Editing a minibinder against a bacterial nucleotidyltransferase domain protein

The target was a bacterial nucleotidyltransferase domain protein.

Target sequence: MTSQPRIPIDHAALAALCRRWHIAELSLFGSVLRDDFGPDSDVDVLIRFEPGRTPGWEIVDLGDELSALFGGRRVDIVNPRYLDKRLRERVLGSAVVQYEGSHAA

Starting binder: HYATREEKRELVRELEAAREALKEDMRRRAREARAAGLESGELMEEEIAAAMRPLRKLGLMARLVVRTENRPLSMEVLGEFADHVRAVRRAVQ

Backbone model:
Amino acid sequence: MTSQPRIPIDHAALAALCRRWHIAELSLFGSVLRDDFGPDSDVDVLIRFEPGRTPGWEIVDLGDELSALFGGRRVDIVNPRYLDKRLRERVLGSAVVQYEGSHAA
Amino acid sequence: HYATREEKRELVRELEAAREALKEDMRRRAREARAAGLESGELMEEEIAAAMRPLRKLGLMARLVVRTENRPLSMEVLGEFADHVRAVRRAVQ
């Protein structure tokens, strides 16, 4: 049984954002899934992009758009390919998928 | 000795300013890449990931200082965070 996010999520708006940014999968992990999530907590987001669609430096704008969607909270975007190997397994095992584009078809 | 509320608030402002400066540097790099005809971020993925790590660290530091509003924060930790702010600002100039 996976934890529920501690924030309200407009999944229709999230899906539209993910389509614009060519995101294949977006998940939440970290404190947003735990009881210690508080008013000043960041939202940790794990993102896998469609092949060949990984943004360059404009990824900072994606972070700002996600922040607006999540009530102005700071958002930390993590690409799973760049997680430390030990941390990656733990993060992937606990992350909760919020958007998956391959199933929308 | 422990940081005063004023010192904590000043440090939060400095941490957020450093985060914004780093984000503006990344936006500048986006404009330069576009002007140079670089369309995919996969060629720059490791470089971008390397820039994203200090952005995340600045956010974590800011959250820690805010979470200590009613608890002590040592002057040693405050100094360490301030040193990191200066290092980031030098790197993006």

All structures and binding changes described here were computed predictions, and none was measured.

The first design changed the binder's Gly59 to Ala, in helix 2. According to the prediction, it bound worse than the starting binder. Gly59 had only grazed the target's Asp42, and the edited binder could not be placed reliably, so there were no new contacts to explain the loss.

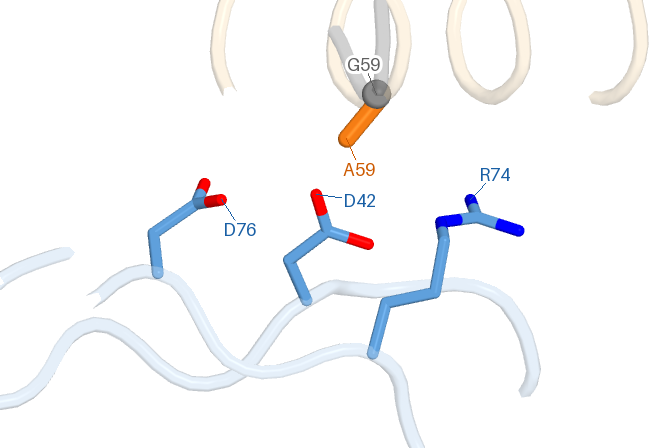
Gly59 to Ala, overlaid on the earlier pose, with the old residue in gray, the new in orange and the target's Asp42, Arg74 and Asp76 in blue. Throughout, dashed lines are the polar contacts of just the one model drawn; the text follows the consensus of the predictions, so the two can differ.

The next design changed Arg27 to Lys in helix 1, and Glu42 to Asp and Glu45 to Leu in helix 2. Predicted binding diminished, and the starting binder stayed. Arg27 had formed a salt bridge with the target's Asp64, Glu42 a hydrogen bond to its Gly52 backbone, and Glu45 a salt bridge with its Arg81 and a hydrogen bond to its Tyr82. Leucine cannot make such polar contacts, but the new pose was uncertain and no single edit could be blamed.

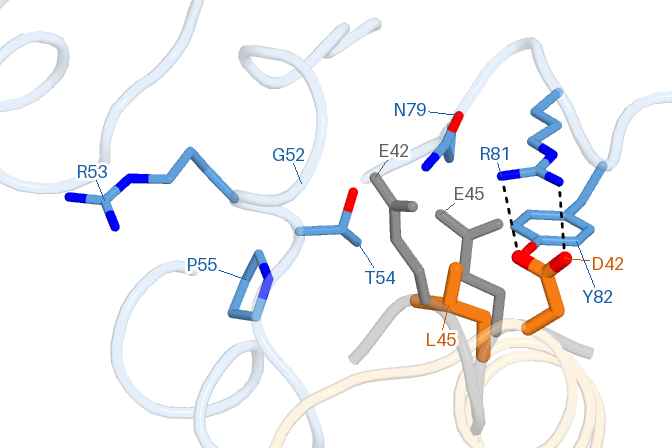
Glu45 to Leu and Glu42 to Asp, with target residues including Gly52, Thr54, Arg81 and Tyr82.

Glu46 to Gly and Ala62 to Arg in helix 2, with Ala87 to Glu in helix 3, left the modelled hold on the target tighter. Ala62 had made no lasting contact, whereas Arg62 formed a salt bridge with the target's Asp42, despite lying near its positive Arg74. The binder's Met52 also settled against the target's Ile59. Neither Gly46 nor Glu87 engaged the target, making Arg62 the likeliest contributor, though this design did not isolate it. All three edits were carried forward.

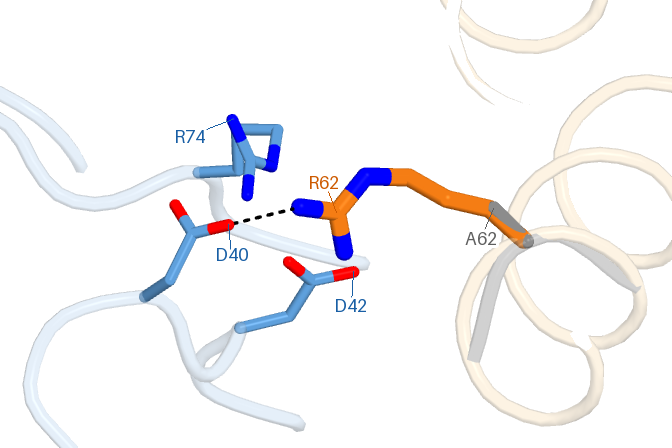
Ala62 to Arg near the target's Asp40, Asp42 and Arg74, with the old binder overlaid on the new pose.

A design with Ala49 to Glu, Arg62 to Glu and Arg63 to His, all in helix 2, was predicted to bind worse than the best design so far. Position 49 still rested on the target's Tyr82, and Glu62 paired with its Arg74. But Arg63 had formed salt bridges with the target's Asp42, Asp44 and Asp76, which His63 traded for packing and a backbone hydrogen bond at Asp40. Removing positive charge from beside this acidic patch probably cost more than the new contacts returned.

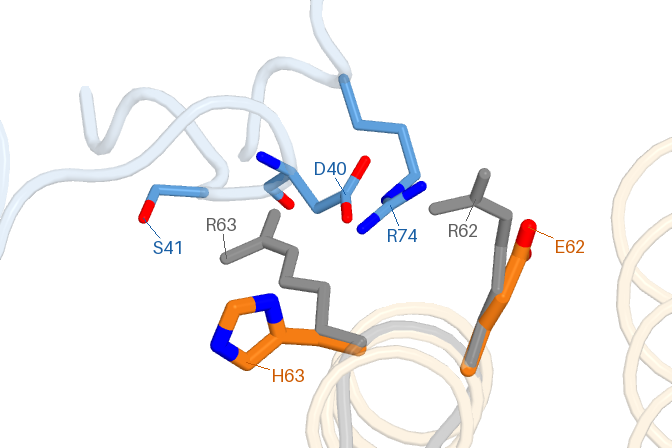
Arg63 to His and Arg62 to Glu near the target's Asp40, Ser41 and Arg74, with the old binder overlaid on the new pose.

With Arg56 to Leu, in helix 2, computed binding diminished. Arginine had both lain against the target's Val78 and formed a salt bridge with its Asp76. Leucine kept only the Val78 contact, suggesting that hydrophobic packing could not stand in for the charge.

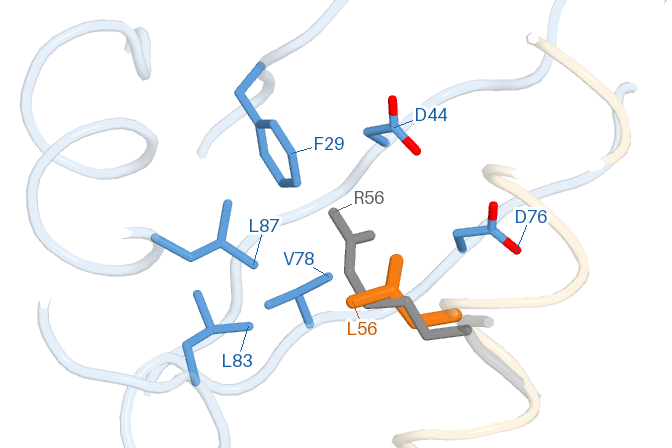
Arg56 to Leu, with target residues including Phe29, Asp44, Asp76 and Val78.

Changing Arg56 to Asn left the predicted hold far looser than in the best design so far. Asparagine likewise touched the target's Val78 and lost the bridge to Asp76. It is less hydrophobic than leucine and less suited to a helix, which may explain the larger loss. Arg56 stayed.

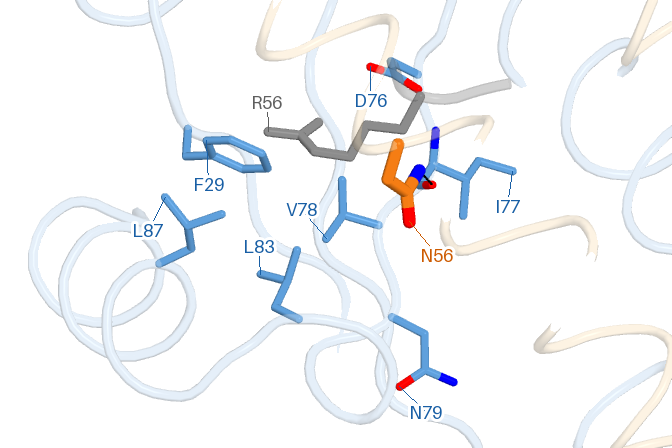
Arg56 to Asn, with target residues including Phe29, Asp76 and Val78.

Gly59 to Ala was then tried on the best design so far, and the prediction was better binding. Glycine had no lasting contact here, while alanine brushed the target's Asp42 and Asp76, and the binder's Arg19 regained its packing against the target's Arg74. The same edit had hurt the starting binder, so its effect apparently depended on the intervening edits, perhaps Arg62, one helical turn away. Ala59 was kept.

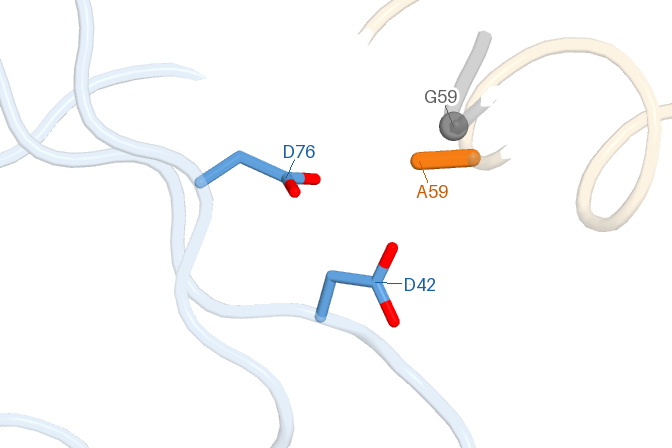
Gly59 to Ala beside the target's Asp42 and Asp76.

With Pro54 to Asp, in helix 2, predicted binding was greatly enhanced. Neither residue made a lasting contact with the target, so the benefit was probably indirect. Proline lacks the backbone hydrogen that helices use for bonding, and replacing it may have steadied the helix that presents Arg56, Arg62 and Arg63. This became the best design so far.

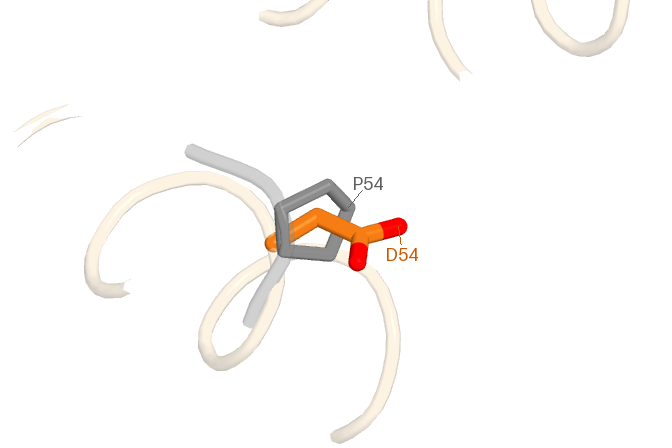
Pro54 to Asp, with no target residue near enough to show.

Leu64 to Met, also in helix 2, left the modelled hold about as it was. One hydrophobic side chain replaced another and neither engaged the target. The edit was not kept.

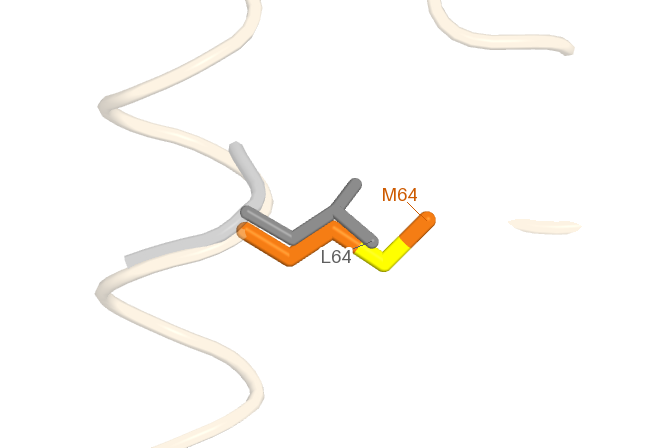
Leu64 to Met, with no target residue within drawing range.

According to the prediction, changing Glu39 to Asp, in the loop between helices 1 and 2, made little difference to binding. The charge was retained, and neither side chain held on to the target. The neighboring Ser40 gained a hydrogen bond to the backbone of the target's Trp57 without evident benefit, and Glu39 stayed.

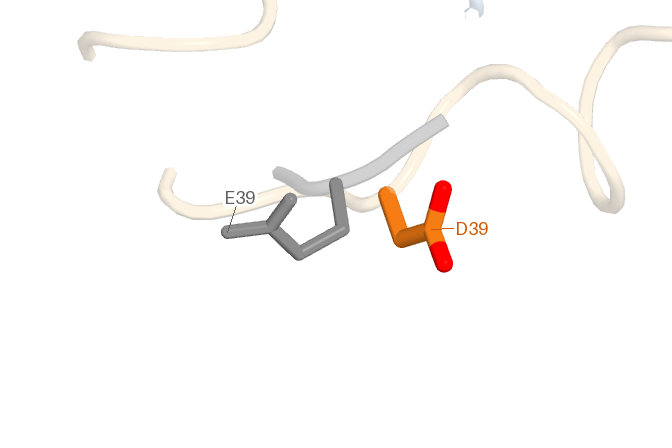
Glu39 to Asp, with no target residue close by.

Another design combined Arg9 to Glu in helix 1 with Phe81 to Ala and His84 to Phe in helix 3. Computed binding was roughly preserved. None of these positions had a steady partner on the target before or after. The binder's Glu45 lost its salt bridge with the target's Arg81, hinting that this pair was dispensable. The edits were set aside.

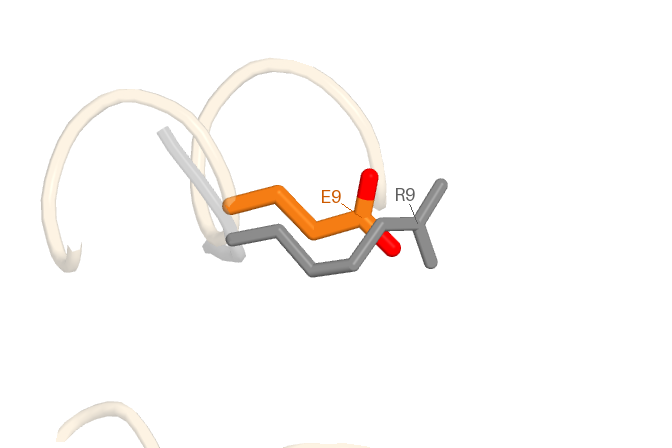
Arg9 to Glu, with no target residue near enough to draw.

Glu16 to Gln, in helix 1, left the expected hold much as it was. Glu16 had paired with the target's Arg74 in the starting binder but by now only grazed it, as did glutamine, so its charge seemed to add little. The edit was not carried forward.

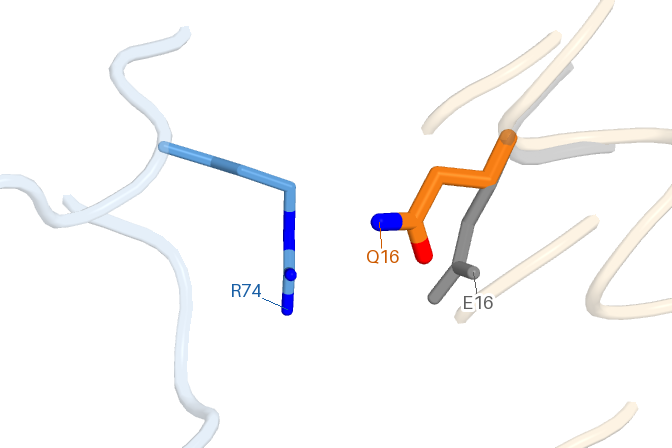
Glu16 to Gln beside the target's Arg74.

A design with Arg9 to Glu and Arg34 to Glu in helix 1, plus Leu64 to Met, was predicted to bind about as well as the best design so far. Of the three, only Arg34 had reached the target, with a glancing contact at Asp61 that glutamate lost. That contact was probably too marginal to matter, and the edits were dropped.

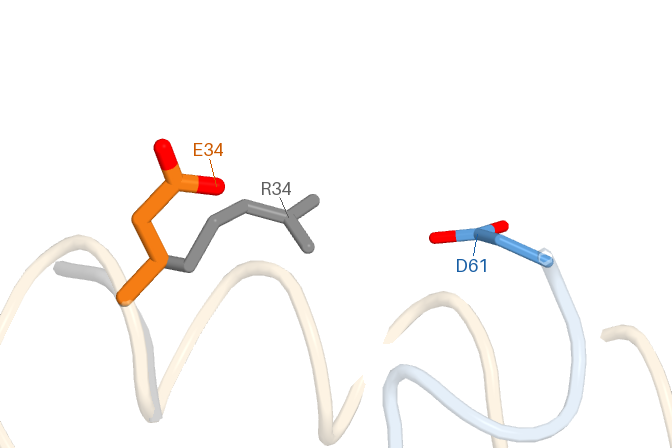
Arg34 to Glu near the target's Asp61.

Next came Arg19 to Asp and Arg29 to Ile in helix 1, with Ile48 to Trp in helix 2. Predicted binding fell sharply. Arg19 had lain along the target's Arg74 and hydrogen bonded to its Val75 backbone, while Arg29 and Ile48 both pressed against its Trp57. Aspartate may have lacked the reach and tryptophan may have crowded the site, but no reliable pose emerged to check either idea.

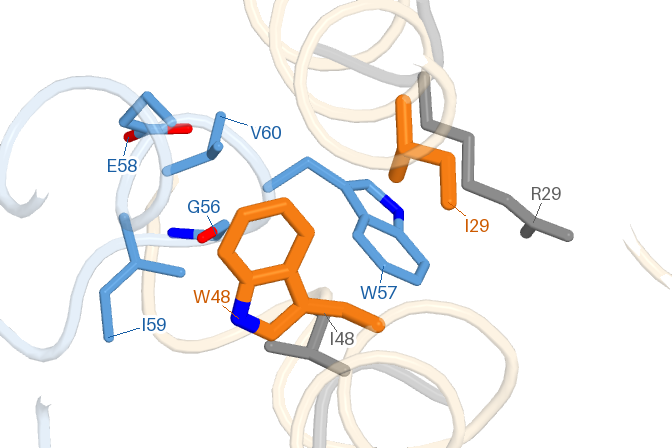
Ile48 to Trp and Arg29 to Ile, overlaid on the earlier pose, with target residues Gly56 through Val60.

Arg63 to Lys left the modelled hold essentially unchanged. Lysine still lay against the target's Asp42 and paired with Asp44, though the salt bridges to Asp42 and Asp76 disappeared. A positive charge in this patch seemed to matter more than arginine's full network. Arg63 was retained.

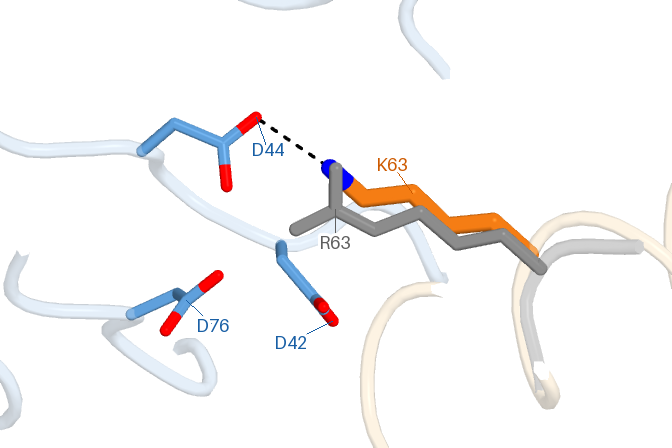
Arg63 to Lys among the target's Asp42, Asp44 and Asp76.

According to the prediction, a design combining Arg27 to Val, Ile48 to Val and Arg63 to Lys bound far worse than the best design so far. Val27 still touched the target's Val60 but could not pair with its Asp64, and Val48 met its Gly56 and Trp57 with a smaller side chain. Since Lys63 alone had been tolerated, one or both valines were the likelier cause.

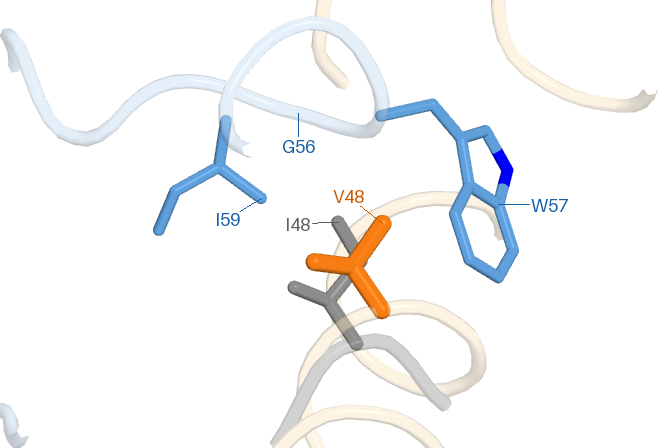
Ile48 to Val beside the target's Gly56, Trp57 and Ile59.

With Arg62 to Glu alone, computed binding was greatly diminished. In the best design so far, Arg62 paired with the target's Asp40 while sitting near its Arg74. Glutamate paired with Arg74 instead, and the binder's Arg56 lost a salt bridge with the target's Asp44. One attractive pair apparently could not offset placing a negative charge beside several aspartates.

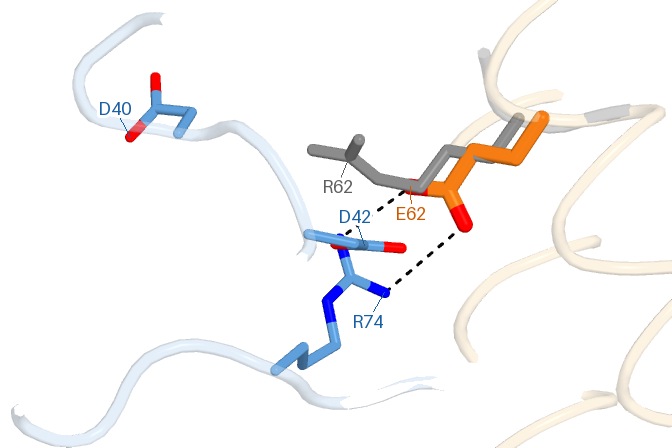
Arg62 to Glu with the target's Asp40, Asp42 and Arg74.

Arg62 to Leu left the predicted hold far looser. Leucine gave up the bridge to the target's Asp40 and only skimmed its Arg74. No negative charge was added, so losing the positive one, or putting a greasy group among charged residues, seemed damaging enough.

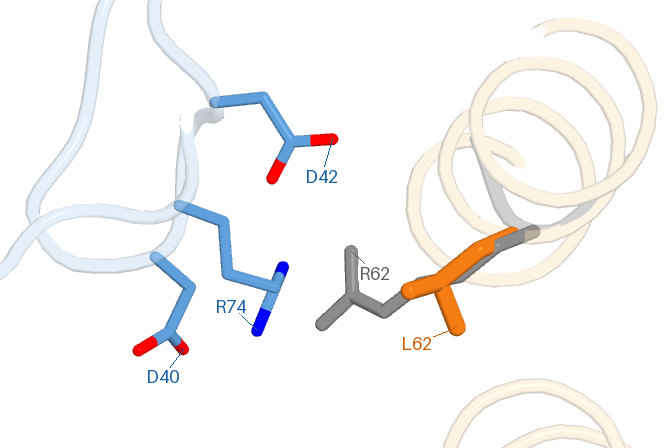
Arg62 to Leu with the target's Asp40, Asp42 and Arg74.

The design with Arg62 to Gln was predicted to bind worse than the best design so far. Glutamine also lost the bridge to the target's Asp40, while the binder's Arg19 gained one with the target's Asp42. That compensation, or glutamine's neutral polarity, may explain why it suffered less than glutamate or leucine.

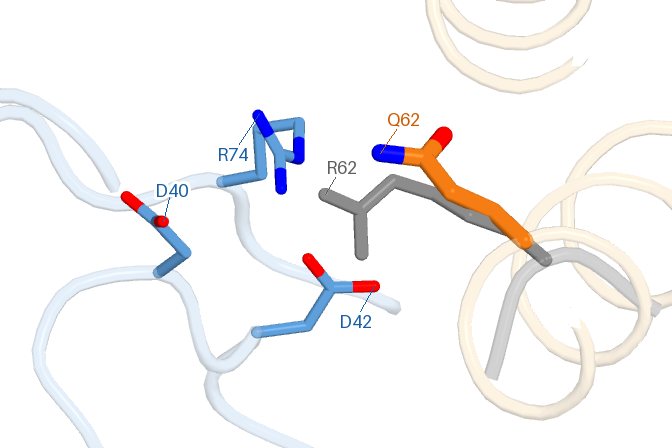
Arg62 to Gln with the target's Asp40, Asp42 and Arg74.

The best design overall carried Glu46 to Gly, Pro54 to Asp, Gly59 to Ala, Ala62 to Arg and Ala87 to Glu. It was predicted to bind far better than the starting binder, with a confidently modelled interface.

Final binder: HYATREEKRELVRELEAAREALKEDMRRRAREARAAGLESGELMEGEIAAAMRDLRKLALMRRLVVRTENRPLSMEVLGEFADHVREVRRAVQ

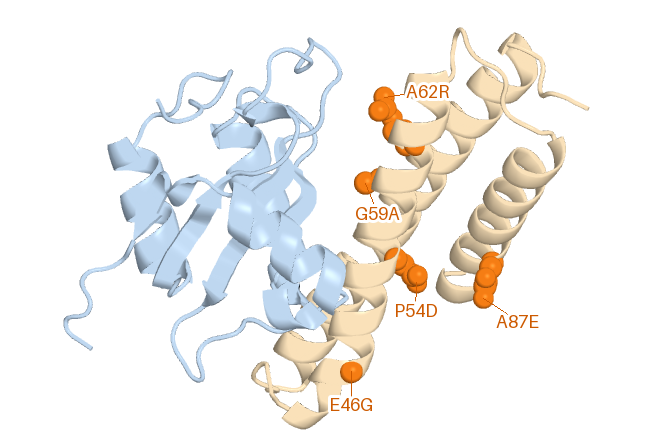
The final complex, with the target in pale blue, the binder in pale orange and side chains that differ from the start as orange spheres.

The predictions favored a binder that brought positive charge to the target's Asp40, Asp42, Asp44 and Asp76. Arginine beat every alternative tried at binder positions 56 and 62, while either arginine or lysine served at 63. They also favored replacing the helical proline at 54, and alanine at 59, though the latter only in the already edited binder.

Around the target's Trp57, Ile59 and Val60, the favored design offered nonpolar packing from Met26, Ala30, Ile48, Ala51 and Met52. Its Lys23 and Arg27 paired with the target's Asp64, and its Arg19 reached the target's Val75 backbone, although none of these positions was tested alone. The predictions argued against acidic or neutral replacements for the arginines facing the aspartate patch and, less directly, against resizing Ile48 or shortening Arg19 and Arg27.